Our starting design was a 79-residue helical minibinder, set against a stress-response A/B barrel domain-containing protein from flowering plants (Mesangiospermae).

Here is the target: MEEAKGVVKHIFVAKFKDGTTPNQIDHLIREMANLVNLIEPLKSFHWGKDVSAENKNQGFTHVLESTFESMEGVAEYIAHPAHVEYAKALLPHVEKYMVIDYKPTTLNFGLEG

And here is the starting binder: DKKFKKFVKELSKMQKNAIKVKKEAKKKGYSKKDLYDYFDKEMAYLRKKSKTLSKKDRIIASLLLLEAGRVIYLLIEDQ

The predicted pose of the binder on its target:
């Protein structure tokens, strides 16, 4: 098994409050994507809606995936003014959330040929 | 808000200290338990301080604290 050196995935899983419209959610996601342009250590952002069986998603509906090249980068991101302002815009619309941070691991099957 | 800005600055200092302590732990052989015990106290302090913030600011502080705790966890486990 091989771990990607330094890379950290920051996963924010959310359920939005019932009164939050699709347009509001779209705006919040676009503002999150724009943080890639504003926060140097935030290297990429991807997102998606849950497509799993309903009773196994614990009610969560959206996944926001951020990629950093170091834990130092994540630390800088958390306290960055742009992230703090985004959190102020996002959290009033969030019913519940979960955060998972991990370092990706890759299995190297058959590549030595 | 002045209190919230101060809270964010203190949070940032804790994160910088965690990075420094991780580097020193490798050199000095600090156990993971020692590091967890130290930062549990730091997190408890900041969590208590967050309770003095406005309701709106406490919601944001809660996310920031959760994220900071995850960073500390990863720094410690990277030993």
């Amino acid at each position: 098994m091989e771990e990607a050196k330094g890379v950290v995935k920051h996963i924010f899983v959310a359920k939005f409050k019932d009164g939050t419209t699709p347009n509001q959610i779209d705006h919040l996601i676009r503002e999150m994507a724009n943080l890639v342009n504003l926060i140097e250590p935030l290297k990429s952002f991807h997102w998606g809606k849950d497509v799993s069986a309903e009773n196994k998603n614990q009610g969560f509906t959206h996944v926001l995936e951020s990629t950093f090249e170091s834990m130092e980068g994540v630390a800088e991101y958390i306290a960055h003014p742009a992230h703090v302002e985004y959190a102020k815009a996002l959290l009033p619309h969030v019913e519940k959330y979960m955060v998972i941070d991990y370092k990706p691991t890759t299995l190297n099957f058959g590549l030595e040929g | 808000d002045k209190k919230f800005k101060k809270f964010v600055k203190e949070l940032s200092k804790m994160q910088k200290n965690a990075i420094k302590v991780k580097k020193e732990a490798k050199k000095k052989g600090y156990s993971k338990k020692d590091l967890y015990d130290y930062f549990d106290k730091e997190m408890a302090y900041l969590r208590k301080k967050s309770k003095t913030l406005s309701k709106k600011d406490r919601i944001i502080a809660s996310l920031l604290l959760l994220e900071a705790g995850r960073v500390i966890y990863l720094l410690i486990e990277d030993q």

All structures and binding effects here were computed, and would need experiments to confirm them.

The binder's third helix made most of the interface, lying across the target's strand residues His10, Tyr97 and Val99 and its helical stretch from Met71 to Leu91. The first helix also leaned on that stretch. Each step mutated the working design, meaning the best binder so far.

## Step 1: L64I

Leu64, in helix 3, only grazed target Ile78, His83 and Val84. With L64I, predicted binding went down. Isoleucine settled against target Val84, but binder Glu67 lost its hydrogen bond to target His10. Branching next to the backbone may have shifted the helix.

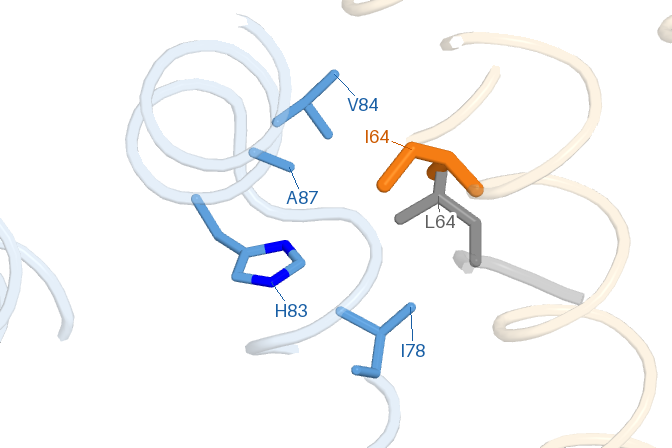
L64I beside target Ile78, His83 and Val84, with the old side chain gray, the new one orange and target residues blue. Dashes in these pictures mark polar contacts in a single prediction; a bond that most other predictions lack is treated as absent in the text.

## Step 2: I59L+I60V

Both helix 3 isoleucines touched target Leu91, and Ile60 also met target Lys88. Modelled binding got better, and the pair entered the working design. Val60 added target Ala87, while Leu59 eased off target Leu91. The helix perhaps seated better, though either mutation could be responsible.

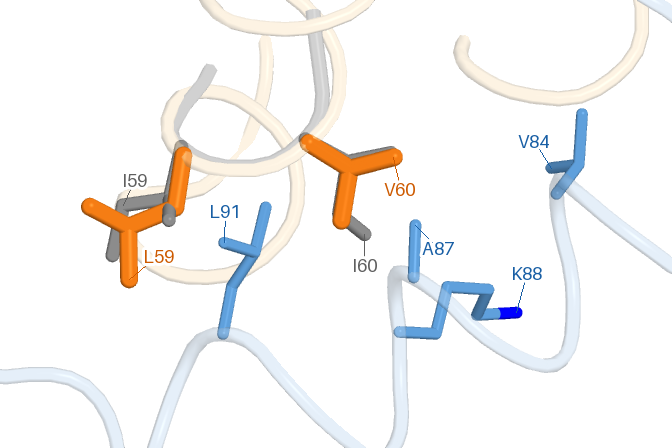
I59L+I60V near target Ala87, Lys88 and Leu91.

## Step 3: L35Q

Leu35, in helix 2, had no lasting contact with the target. The computed outcome was positive for binding, and L35Q was kept. Glutamine made no lasting contact either, so the interface did not explain the gain.

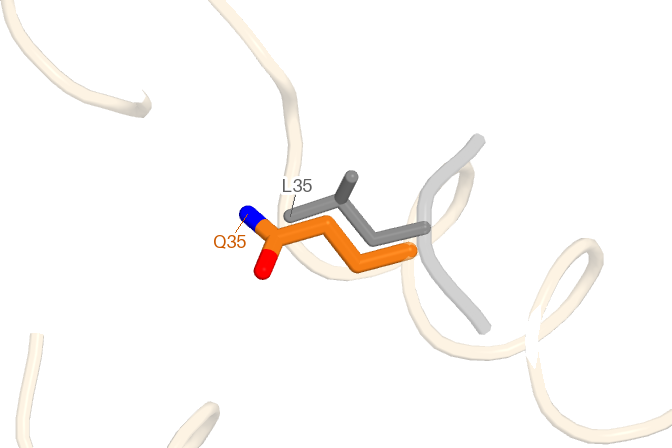
L35Q, with no target residue near enough to draw.

## Step 4: S12K

Ser12, in helix 1, brushed target Ala79. S12K produced about equivalent predicted binding and was not kept. Lysine rested more fully on that alanine, apparently to little benefit.

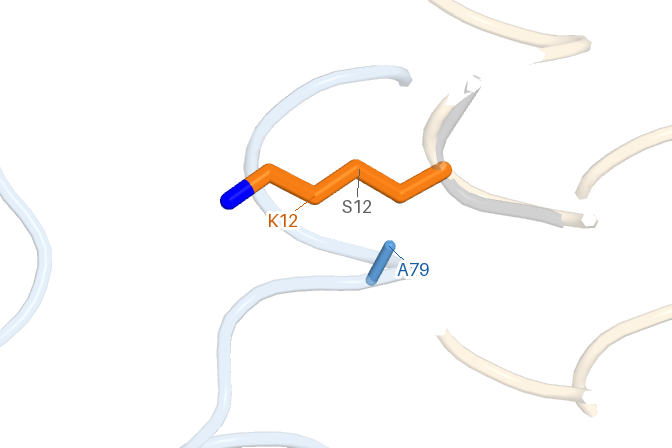
S12K beside target Ala79.

## Step 5: V60I+D78N

In helix 3, Val60 lay against target Ala87 and Lys88, and Asp78 formed a salt bridge with target Lys103. The result was a looser binder in the model. Ile60 kept both contacts, but neutral Asn78 gave up the bridge, a plausible cost that this pair could not isolate.

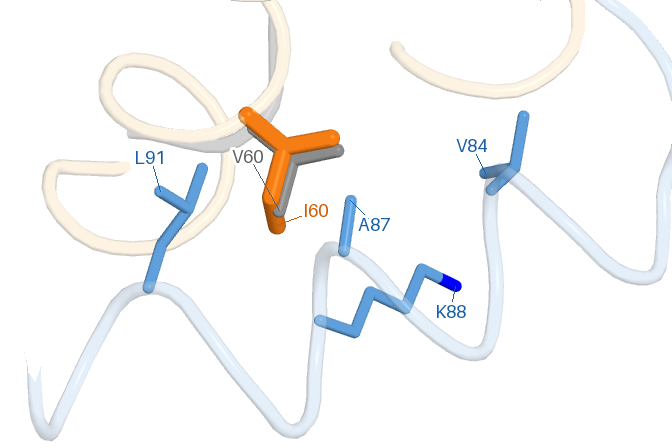
V60I near target Ala87, Lys88 and Leu91.

## Step 6: L64T

Leu64 now rested on target Ile78 and Val84. The L64T variant was predicted to bind less tightly than the working design. Threonine held only the first of those contacts. Being small, polar and beta-branched, it probably suited this greasy patch poorly.

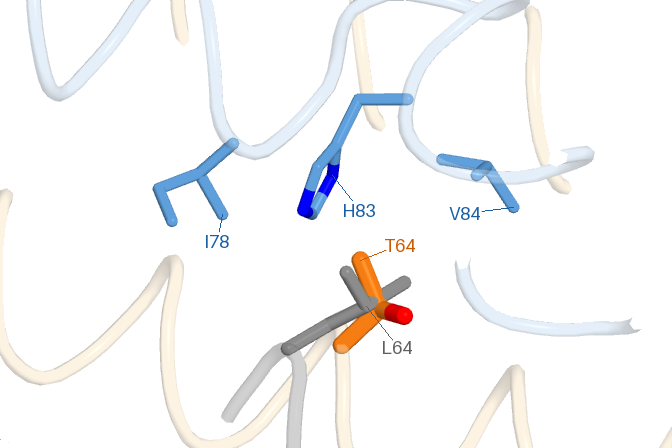
L64T beside target Ile78, His83 and Val84.

## Step 7: L75K

Leu75, late in helix 3, touched target Met71 and Glu72. With L75K, predicted binding fell steeply. Lysine formed a salt bridge to that glutamate, but binder Lys22 lost its own bridge there. The binder seemingly just exchanged bridges while giving up hydrophobic contact with the methionine.

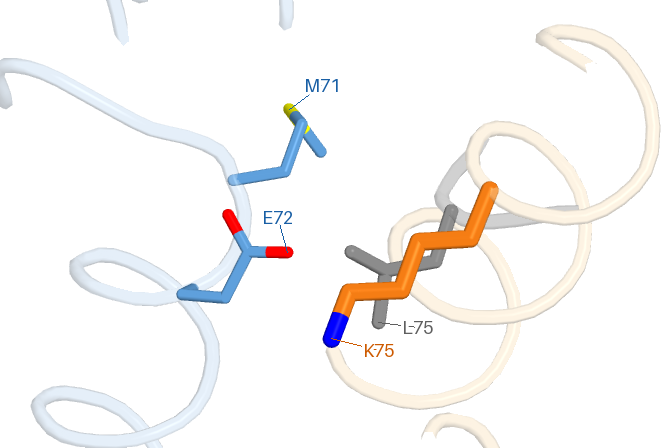
L75K beside target Met71 and Glu72.

## Step 8: I19V+V71A

Ile19, in helix 1, met target Glu72, while Val71, in helix 3, touched target Met71, Val74, Ala75 and Ile78. Modelled binding stayed about where it was, and neither mutation was kept. Val19 held its contact, whereas Ala71 retained only target Ala75. The contacts did not explain this tolerance.

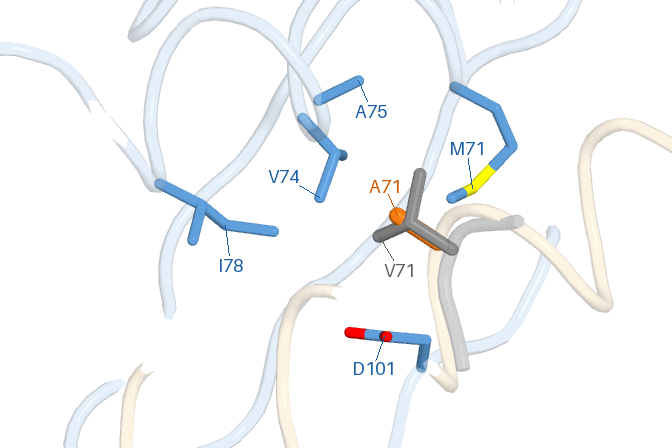
V71A among target Met71, Val74, Ala75 and Ile78.

## Step 9: L63I

Leu63, in helix 3, sat against target Leu91 and Tyr97. The computed outcome was negative for binding. Isoleucine lost the tyrosine, and neighboring binder residues shed contacts too. Since the two side chains are isomers, shape was the likely issue.

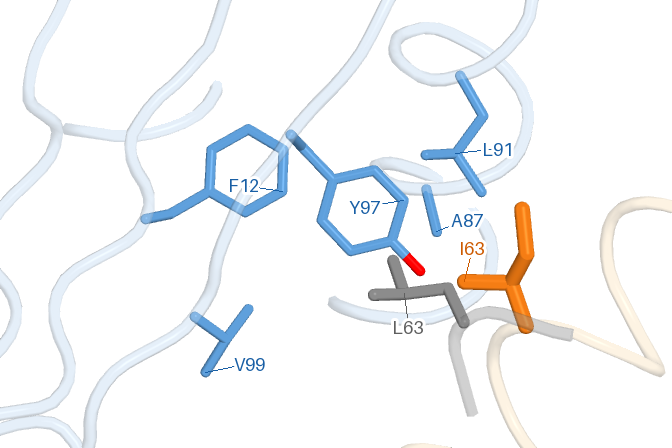
L63I near target Phe12, Leu91 and Tyr97.

## Step 10: L74Q

Leu74, in helix 3, leaned on target Met71. L74Q produced tighter predicted binding and joined the working design. Glutamine kept that contact, and binder Gln15 gained a hydrogen bond to the backbone of target Ala75. That bond had also appeared in weaker variants, so it was hardly a full explanation. A polar side chain may suit this edge, near target Asp101 and Lys103.

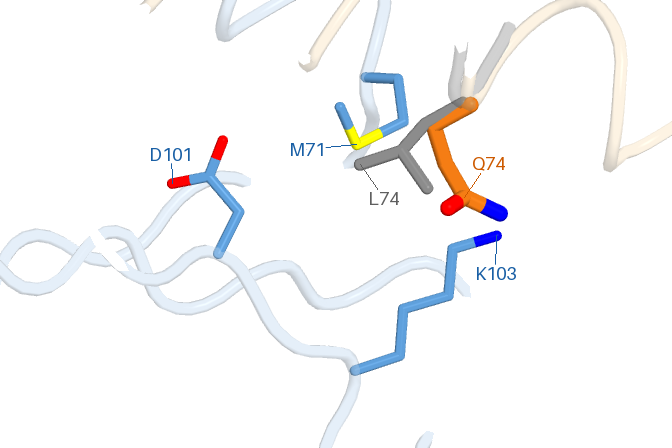
L74Q near target Met71, Asp101 and Lys103.

## Step 11: L64Q+E67I

Leu64 and Glu67, a helical turn apart, both touched target Ile78, and the glutamate hydrogen-bonded to target His10. The result was a far looser binder by prediction, with no placement reliable enough to read contacts from. Putting an amide on a hydrophobic patch and removing the histidine's partner could each have hurt.

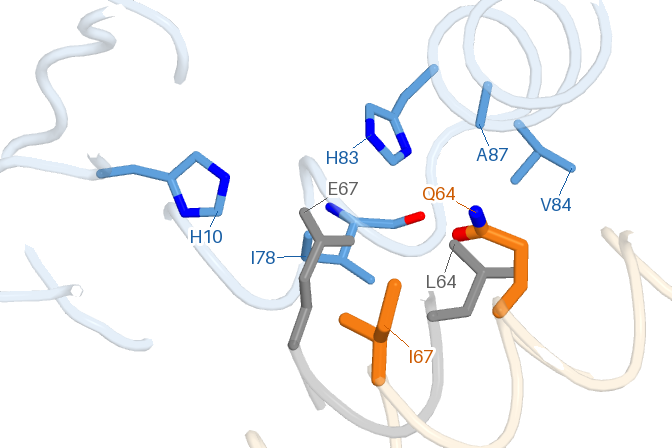
L64Q+E67I with target His10, Ile78 and Val84.

## Step 12: S12A+L64V

Ser12 skimmed target Ala79, and Leu64 lay on target Ile78. This variant was predicted to bind far less tightly. Ala12 remained marginal and Val64 added target Val84, but binder Leu63 came off target Leu91 and Tyr97. Beta-branching at 64 was again a suspect, though not isolated here.

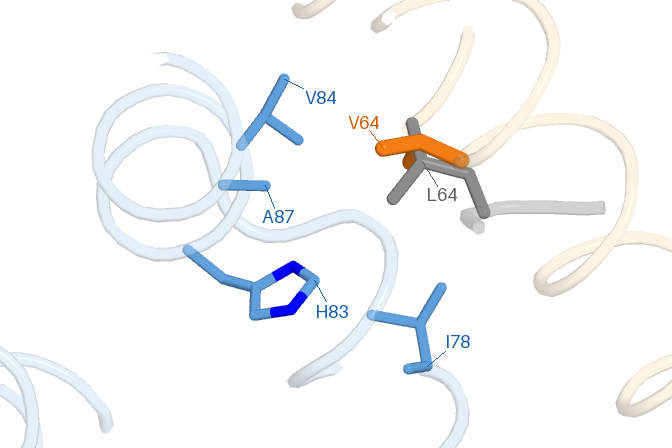
L64V beside target Ile78, His83 and Val84.

## Step 13: L63I

With Gln74 now in the binder, Leu63 still touched target Leu91 and Tyr97. With L63I, predicted binding dropped sharply. This time isoleucine kept both contacts, while binder Leu66 lost target Val99. Losing the tyrosine therefore could not explain both setbacks, but disturbed packing along the helix might.

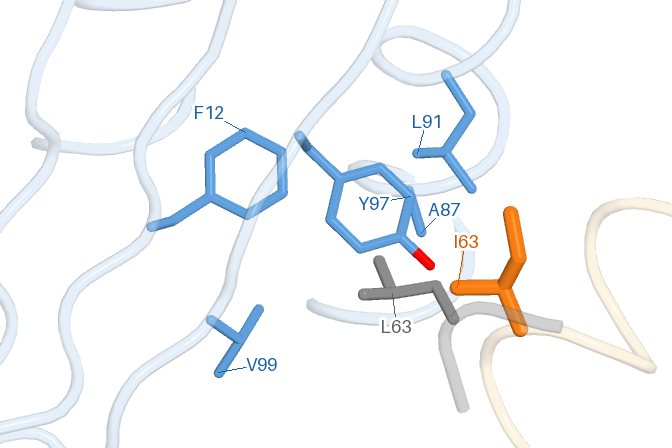
L63I near target Leu91, Tyr97 and Val99.

## Step 14: S12T+L64V

Again, Ser12 just reached target Ala79 and Leu64 met target Ile78. Modelled binding got much worse. Thr12 hydrogen-bonded to that alanine's backbone, but Val64 made only glancing contacts, and binder Leu63 and Leu66 lost target Tyr97 and Val99, respectively. Both pairs containing L64V had weakened contact with the strands, which pointed toward the valine without proving it.

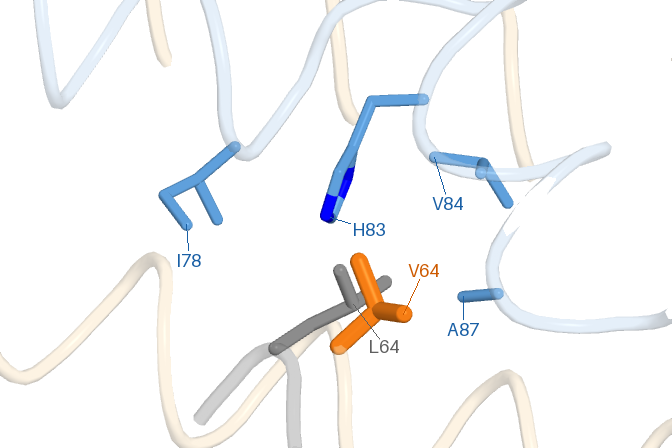
L64V near target Ile78, Val84 and Ala87.

## Step 15: L11I

Leu11, in helix 1, lightly touched target Ile78 and Ala79. The computed outcome was essentially flat, so leucine stayed. Isoleucine made no persistent contact, suggesting a peripheral position.

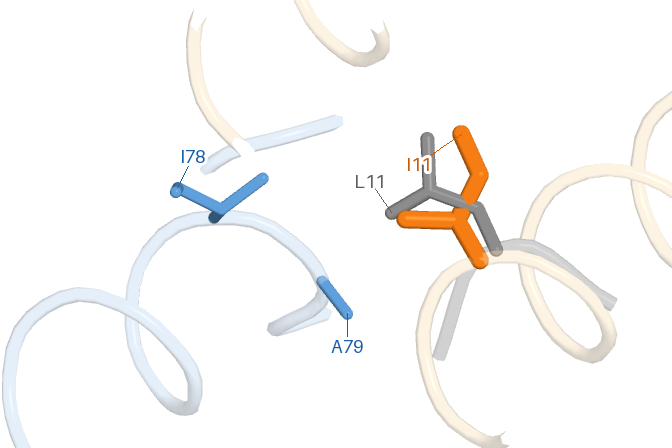
L11I near target Ile78 and Ala79.

## Step 16: E67H

Glu67 lay against target His10 and Ile78, hydrogen-bonding to the former. E67H produced far looser predicted binding. The new ring touched both and added target Val99, but the hydrogen bond was gone. Extra packing apparently could not replace a well-placed carboxylate.

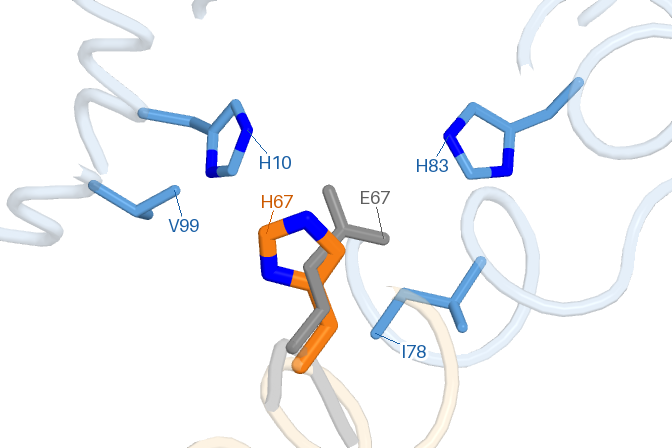
E67H among target His10, Ile78 and Val99.

## Step 17: L66M

Leu66, in helix 3, rested on target Val99. The result was about as tight a binder in the model, and was not adopted. Methionine made the same contact, so either hydrophobic chain seemed adequate.

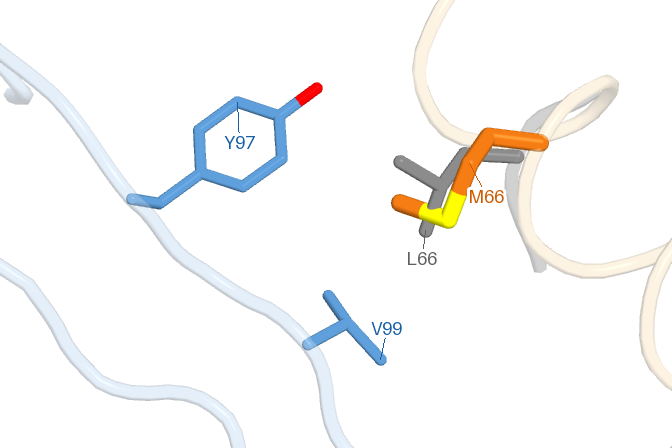
L66M beside target Tyr97 and Val99.

## Step 18: F4M

Phe4, early in helix 1, covered target Val84 and Lys88. The F4M variant was predicted to bind about as tightly, and phenylalanine stayed. Methionine only grazed those residues, suggesting that the ring's packing added little.

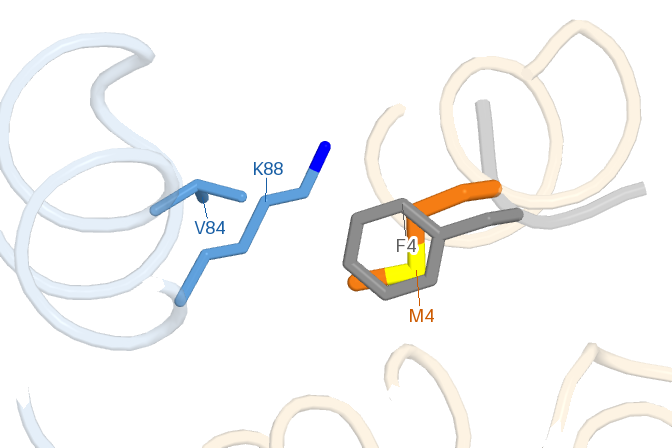
F4M beside target Val84 and Lys88.

## What the predictions favored

The best design carried L35Q+I59L+I60V+L74Q. It was predicted to bind far better than the start, with a confidently modelled interface.

Here is its sequence: DKKFKKFVKELSKMQKNAIKVKKEAKKKGYSKKDQYDYFDKEMAYLRKKSKTLSKKDRLVASLLLLEAGRVIYQLIEDQ

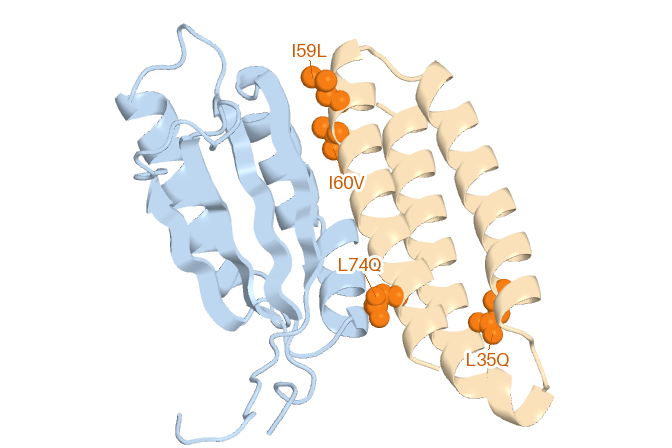
The final complex, with the target pale blue, the binder pale orange and the mutated side chains as orange spheres.

So what did this target want? The predictions favored an interface carried by helix 3, with Leu63 on target Leu91 and Tyr97, Leu64 on target Ile78, and Leu75 on target Met71. Amid those leucines, they favored Glu67 hydrogen-bonded to target His10.

Around that core, the preferred binder had Leu59 and Val60 as a pair, and glutamine at 74 and, away from the interface, at 35. Its Lys22 and Asp78 formed salt bridges with target Glu72 and Lys103, and its Gln15 and Arg70 bonded to the target backbone, though none of those four was tested alone. Binder positions 4, 11, 12 and 66 each tolerated a substitution, as did 19 and 71 together.

The predictions argued against beta-branched residues at binder positions 63 and 64, lysine at 75, and replacing Glu67. They favored preserving that central fit over picking up new contacts at its expense.